The target is the cyclophilin-type PPIase domain of peptidyl-prolyl cis-trans isomerase 4 from Caenorhabditis elegans.

Target sequence: KNAFVRLVTNFGPLNLELFAPKVPKACENFITHCSNGYYNNTKFHRLIKNFMLQGGDPTGTGHGGESIWDKPFSDEFISGFSHDARGVLSMANKGSNTNGSQFFITFRPCKYLDRKHTIFGRLVGGQDTLTTIEKLETEEGTDVPMVSVVIMRAEV

Starting minibinder sequence: STPRETLESFEREFAKLAVELSYIERNHGRRGIDEQFDDLERRFLVAKWFFLDFIDYLPGNGIRHLAAGVEALRRVVEALTRRVAAYLAQ

Predicted starting complex, target first:
């Protein structure tokens, strides 16, 4: 059965449905990190307007974050899954089979990411939160939000 | 690829995108230009994402001439970001 996680941010909640039966590794990694507080007080360090919102790096630098297994884990590309909508939850990576802890939520369809990033869930509530975040000013050249967007806690 | 080769690859990519965007800007409103812009915007955003990842991983005290090239390219990407946004707004 699918799992649900609420990310409580300083701009409101992001309610996520996780496709645990079909994408078990990425979902276990995310749920466990949420349960253990790994994402608590982490920020969304990259906001690219008209594209996606990226976070899940406890160091806040864009270089960090590890899986619950302390090593990169494999991609999970499921037939019929596509970055075809706003609110798709997917794993950031540094190439094939390099999943750690970083993830992103799409602001719009991004089908060109299909079979390059593991889709493991979707936003099912908090669209107004996501819209508020997308409108934030970002530092030119780095796309870091000028006002930090912080995951205060994750509710599993 | 070496960091220098990777930087050169980004330089070529963004230079190509800049030329294509100039063509699109000059031909605004003509048949097929909206589709060309949509494709260019997608390619630009992905290239920007990968470039930001690349500069995040460079050593802070690395080769000084590479640092200058990175900064110059960052400014090119900033200018392209503004141009893409301006095109969308018209």
């Amino acid at each position: 059965k699918n799992a649900f996680v609420r990310l409580v941010t300083n701009f409101g909640p992001l309610n996520l449905e996780l496709f645990a039966p079909k994408v078990p590794k990425a979902c276990e990694n995310f749920i466990t990190h949420c349960s253990n507080g790994y994402y608590n007080n982490t920020k969304f360090h990259r906001l690219i307007k008209n594209f996606m919102l990226q976070g899940g790096d406890p160091t806040g630098t864009g270089h960090g974050g590890e899986s619950i297994w302390d090593k990169p884990f494999s991609d999970e590309f499921i037939s019929g899954f596509s970055h075809d909508a706003r609110g798709v939850l997917s794993m950031a990576n540094k190439g094939s089979n390099t999943n750690g802890s970083q993830f992103f939520i799409t602001f719009r369809p991004c089908k060109y990411l299909d079979r390059k990033h593991t889709i493991f869930g979707r936003l099912v509530g908090g669209q107004d939160t996501l819209t508020t975040i997308e409108k934030l000013e970002t530092e030119e050249g780095t796309d870091v939000p000028m006002v930090s967007v912080v995951i205060m806690r994750a509710e599993v | 690829s070496t960091p220098r080769e990777t930087l050169e690859s980004f330089e070529r990519e963004f230079a190509k995108l800049a030329v294509e965007l100039s063509y699109i800007e000059r031909n605004h409103g003509r048949r097929g230009i909206d589709e060309q812009f949509d494709d260019l915007e997608r390619r630009f955003l992905v290239a920007k994402w990968f470039f930001l990842d690349f500069i995040d991983y460079l050593p802070g005290n690395g080769i000084r001439h590479l640092a200058a090239g990175v900064e110059a390219l960052r400014r090119v990407v900033e200018a392209l970001t503004r141009r893409v946004a301006a095109y969308l707004a018209q």

Every structure and binding effect described here comes from computational prediction, and none has been measured.

Q: Consider E to Y at position 41, in the binder's second helix. Is it predicted to raise, lower, or preserve binding to the target?

A: It lowers predicted binding, so the starting design remains the parent sequence, the best so far and the basis for the next variant. The binder's E41 forms a salt bridge with the target's R108. With tyrosine there, the binder cannot be placed reliably on the target. A likely reason is that a neutral ring cannot replace the charge pairing.

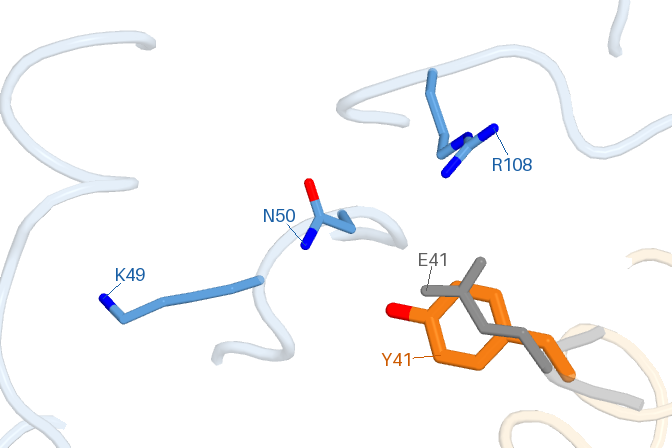
E to Y at position 41, with the old side chain in gray, the new one in orange, and the target's K49, N50 and R108 in blue. Dashes in these pictures mark polar contacts in a single prediction; the discussion ignores those that don't recur across predictions.

Q: Is the variant with R to Q at position 42, also in the second helix, predicted to bind more tightly than the parent sequence?

A: Yes, it is predicted to bind more tightly, and the mutation is carried forward. R42 rests against the target's Y112, whereas Q42 touches both C110 and Y112. Nearby, the binder's R43 now meets Y112 too, and its V46 reaches the target's F51 and L113. The shorter, neutral side chain may let the helix settle more closely beside the target's positively charged R108 and K111.

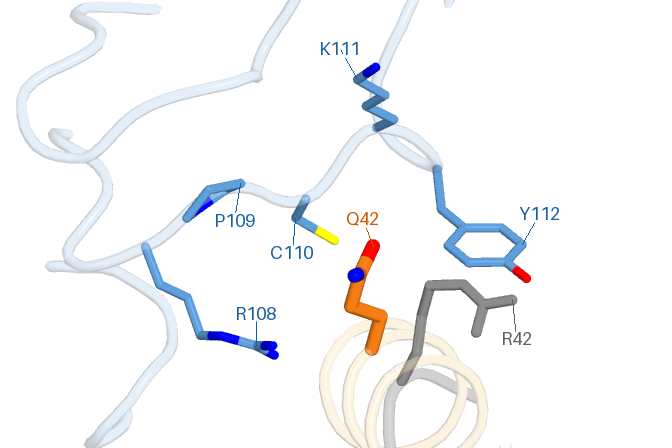
R to Q at position 42, with the target's R108, P109, C110, K111 and Y112.

Q: Does L to I at position 45 make this a weaker binder in the prediction?

A: Yes, its predicted binding is much weaker, and leucine stays. L45, in the second helix, lies against the target's F51, while the isoleucine variant has no dependable bound arrangement. Both side chains are hydrophobic and equal in size, which points to shape. Isoleucine branches right next to the backbone, and that may suit neither the helix nor the fit against the ring.

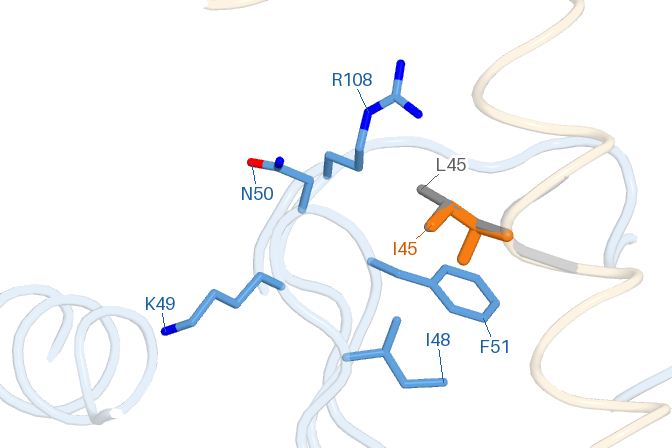
L to I at position 45, overlaid on the parent's pose, near the target's I48, N50 and F51.

Q: Which direction does the predicted affinity move with P to N at position 59, farther along the second helix?

A: Sharply upward, and this variant becomes the parent sequence. Neither residue makes a lasting contact with the target. Elsewhere, the binder's L52 gains a backbone hydrogen bond with the target's R46, while V46 loses touch with the target's L113 and D56 loses a backbone hydrogen bond with the target's H63. These shifts hardly explain so large a gain. Proline lacks the backbone NH that helices use for hydrogen bonding, so replacing it may let this helix take a more favorable shape.

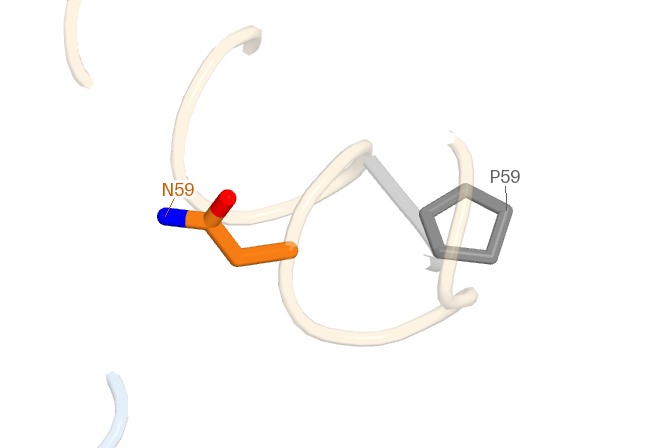
P to N at position 59, with the earlier binder overlaid on the new pose and no target residue near enough to draw.

Q: What is the net effect on predicted binding when the parent sequence takes L to P at position 45?

A: A large net loss, so the mutation is dropped. L45 now touches the target's N50 as well as F51, and the proline variant yields no trustworthy complex. Proline probably costs twice here, removing leucine's reach and disturbing the helix that carries most of the interface.

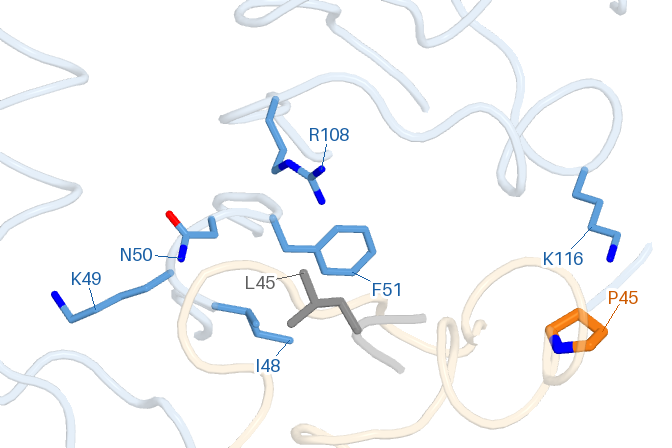
L to P at position 45, overlaid on the parent's pose, near the target's I48, K49, N50 and F51.

Q: Consider V to A at position 46, the next residue along. Does it raise, lower, or preserve modelled binding?

A: It lowers it greatly, and valine is retained. V46 sits against the target's F51; with alanine, the binder's placement becomes uncertain. Alanine is very comfortable in helices, so the likelier problem is that a lone methyl group is too small to cover this hydrophobic patch.

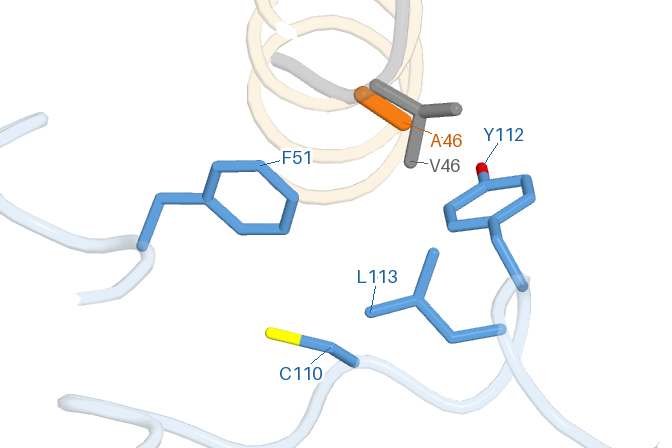
V to A at position 46, with the target's F51, C110, Y112 and L113.

Q: Is the variant with D to F at position 56, in the second helix, expected to bind more tightly than the parent sequence?

A: No; predicted binding is far weaker, and the parent sequence stands. D56 makes a salt bridge with the target's R46, and no reliable binding position emerges for the variant. Phenylalanine removes the negative charge and adds a bulky ring, and either change could be responsible.

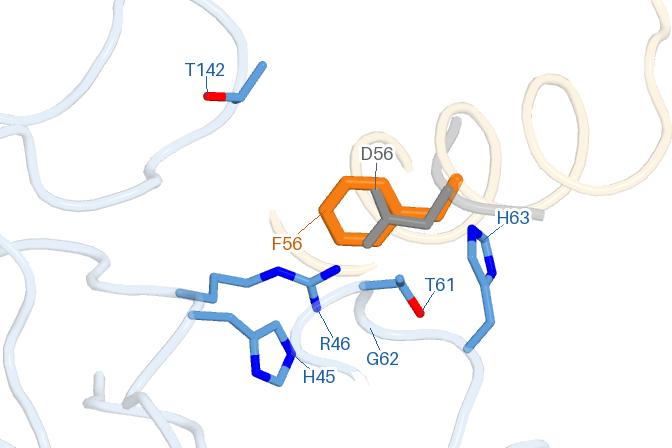
D to F at position 56, with the target's R46, T61, G62 and H63.

Q: Does E to V at position 78, in the third helix, make this a weaker binder in the model?

A: No, it is predicted to be a stronger one, and V78 joins the parent sequence. E78 touches the target's E140 and G141 and hydrogen bonds to the G141 backbone, but it also puts one negative charge beside another. Valine keeps only the contact with E140. Relief from that repulsion plausibly outweighs the lost hydrogen bond, and valine's nonpolar surface may help.

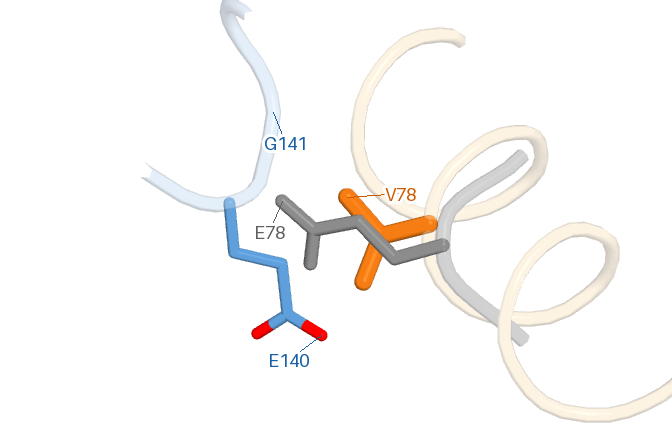
E to V at position 78, with the target's E140 and G141.

Q: Which direction does the computed affinity move with D to L at position 56?

A: Downward, so aspartate stays. In the current parent, D56 pairs with the target's R46 and touches G62. Leucine preserves the G62 contact but not the salt bridge. The binder's D38 and D39 also lose contacts they have by now formed with the target's R108 and Y112, respectively, although V46 gains one with Y112. Two hydrophobic replacements have now fared poorly, suggesting that the charge at position 56 matters.

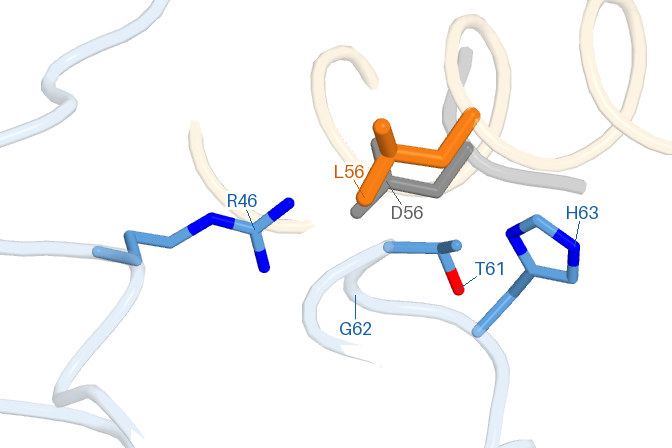
D to L at position 56, with the target's R46, T61, G62 and H63.

Q: What is the net effect on predicted binding of G to L at position 60, in the second helix?

A: A net loss, and glycine is kept. G60 only grazes the target's H63, whereas leucine presses against it, and the binder's D53 and Y57 gain backbone hydrogen bonds with that histidine. In exchange, L52 loses its backbone hydrogen bond with the target's R46, and D56 leaves the target's G62. Making room for leucine may shift the helix unfavorably, though the contacts alone do not settle it.

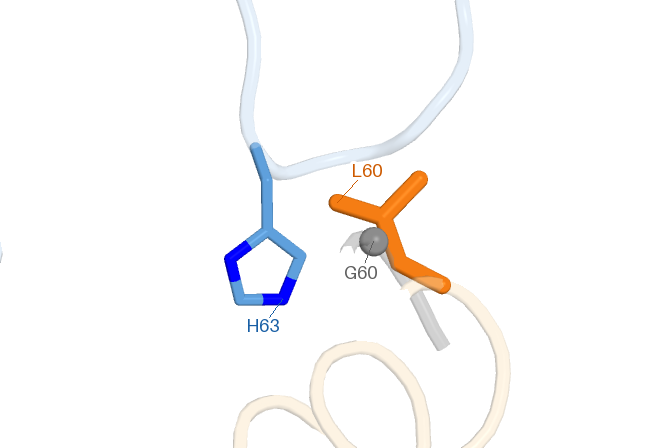
G to L at position 60, with the target's H63.

Q: Consider Q to W at position 42. Is it expected to raise, lower, or preserve binding?

A: It lowers predicted binding substantially, and glutamine remains. Q42 touches the target's C110 and Y112 and, in this parent, hydrogen bonds to the backbone of K111. Tryptophan spreads farther, onto the target's F51, R108 and P109, but gives up that bond. The binder also loses the salt bridge from D38 to R108 and the packing of D39 against Y112 and L45 against N50. The large ring seems to win its contacts at its neighbors' expense, and both it and arginine may be too big here.

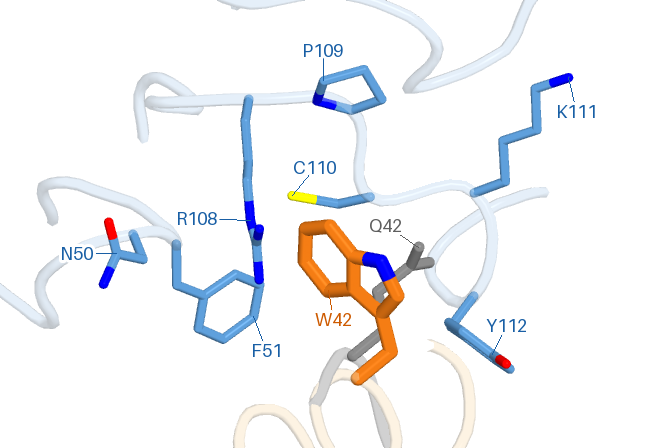
Q to W at position 42, with the target's N50, F51 and R108 through Y112.

Q: Is the variant with V to I at position 46 predicted to bind more tightly than the parent sequence?

A: No, predicted binding is essentially unchanged, and the parent keeps valine. V46 touches the target's F51, and isoleucine adds C110, Y112 and L113. Taken with the alanine variant, this suggests that valine already supplies enough hydrophobic bulk. Touching more residues need not improve a design.

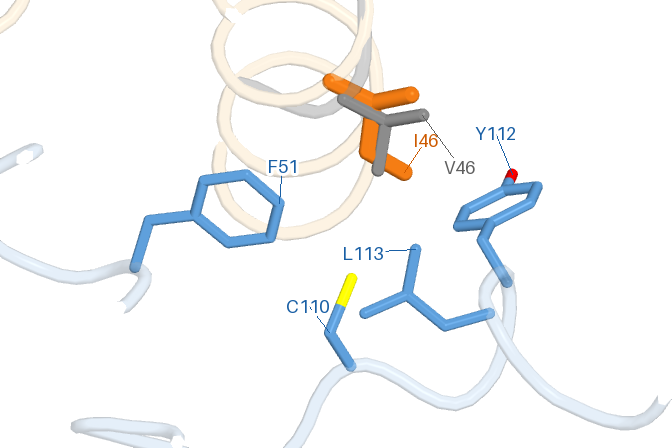
V to I at position 46, with the target's F51, C110, Y112 and L113.

Q: Does V to S at position 78 make this a weaker binder in the prediction?

A: Yes, it is predicted to be far weaker, so valine stays. Both residues touch the target's E140, and serine restores a hydrogen bond to the G141 backbone. On the second helix, V46 gains contact with the target's Y112, but D39 loses its hydrogen bond and packing there, and D38 loses its salt bridge with the target's R108. Serine is neutral too, so removing charge is evidently not enough. Nonpolar bulk at position 78 may help hold the helices in place.

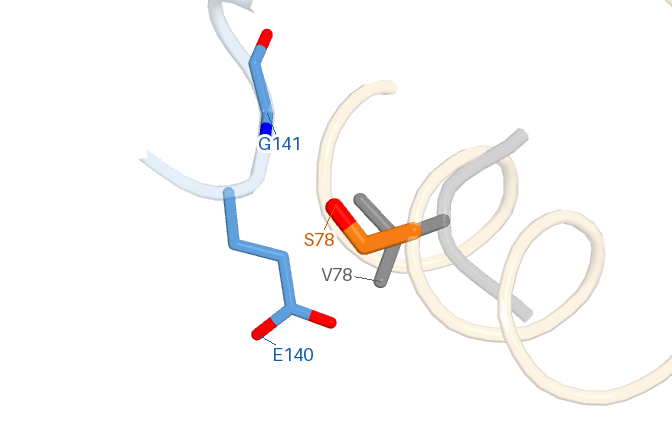
V to S at position 78, with the target's E140 and G141.

Q: Which direction does the modelled affinity move with R to F at position 43, in the second helix?

A: Steeply downward, and arginine is retained. R43 leans on the target's Y112, and the variant cannot be positioned with any confidence. Arginine can lay its flexible, charged side chain along an aromatic ring in a way that rigid phenylalanine may not reproduce, but this contact alone does not explain the size of the loss.

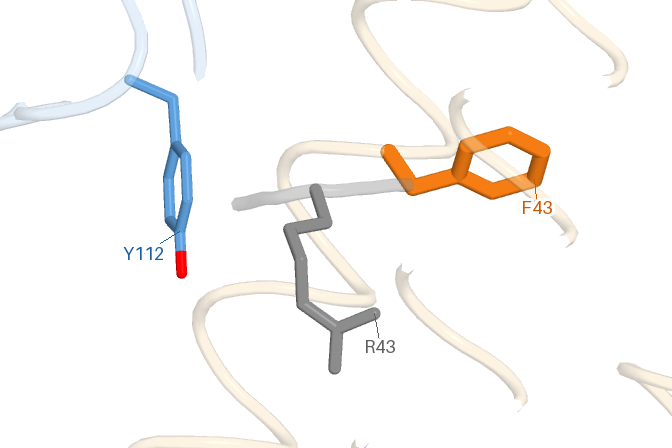
R to F at position 43, overlaid on the parent's pose, with the target's Y112.

Q: What is the net effect on predicted binding when the parent sequence takes F to Y at position 50, in the second helix?

A: A net gain, and the mutation is kept. F50 scarcely reaches the target's H117, while Y50 both rests against it and hydrogen bonds to it. The added hydroxyl probably gives the histidine a polar partner without sacrificing the aromatic ring.

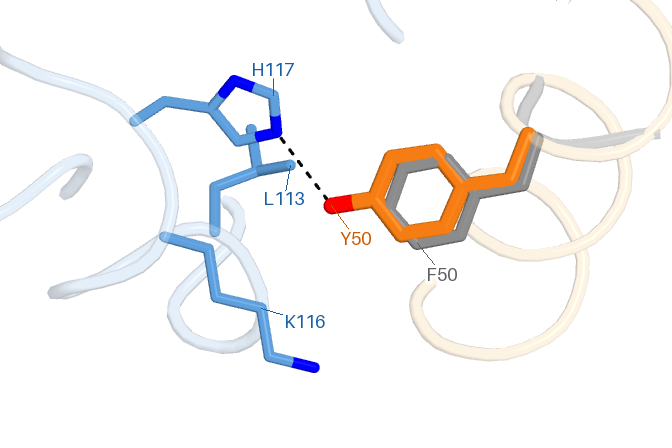
F to Y at position 50, with the target's L113, K116 and H117.

The best design of the series combines R to Q at position 42, F to Y at position 50, P to N at position 59 and E to V at position 78. Its predicted binding is far better than that of the start, and its interface is modelled with confidence.

Final sequence: STPRETLESFEREFAKLAVELSYIERNHGRRGIDEQFDDLEQRFLVAKWYFLDFIDYLNGNGIRHLAAGVEALRRVVVALTRRVAAYLAQ

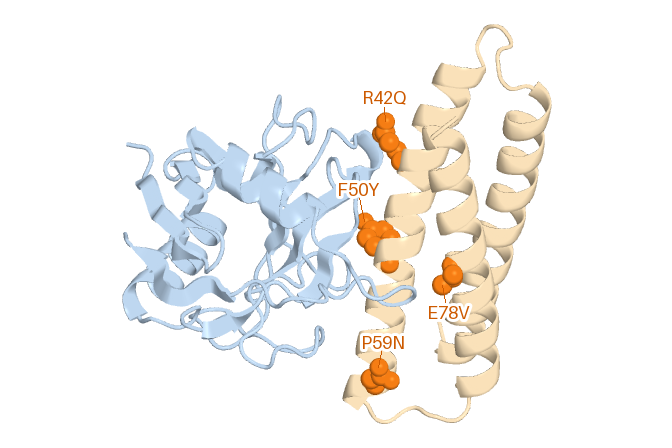
The whole final complex, with the target in pale blue, the binder in pale orange, and side chains that differ from the start as orange spheres.

The predictions favor a binder whose second helix presents a hydrophobic center with polar partners around it. In that center, W49 nestles among target residues including F51, M52, F104, L113 and H117 and hydrogen bonds to Q54, though no variant tests it. Beside it, the target's F51 is best served by leucine at binder position 45 and valine or isoleucine at 46. Glutamine at 42 and arginine at 43 suit the region around the target's Y112, and tyrosine at 50 suits its H117.

Around this center, the predictions favor complementary charge: acids at binder positions 41 and 56 facing the target's R108 and R46, and a nonpolar valine at 78 beside its E140. The binder's D38, K48, D53 and R82 add modelled salt bridges that remain untested. The predictions disfavor proline at 45 or 59, isoleucine at 45, alanine at 46, and glutamate or serine at 78. They also argue against aromatic rings at 41 through 43, hydrophobic replacements at 56, and leucine at 60, even where the larger side chain touches more of the target.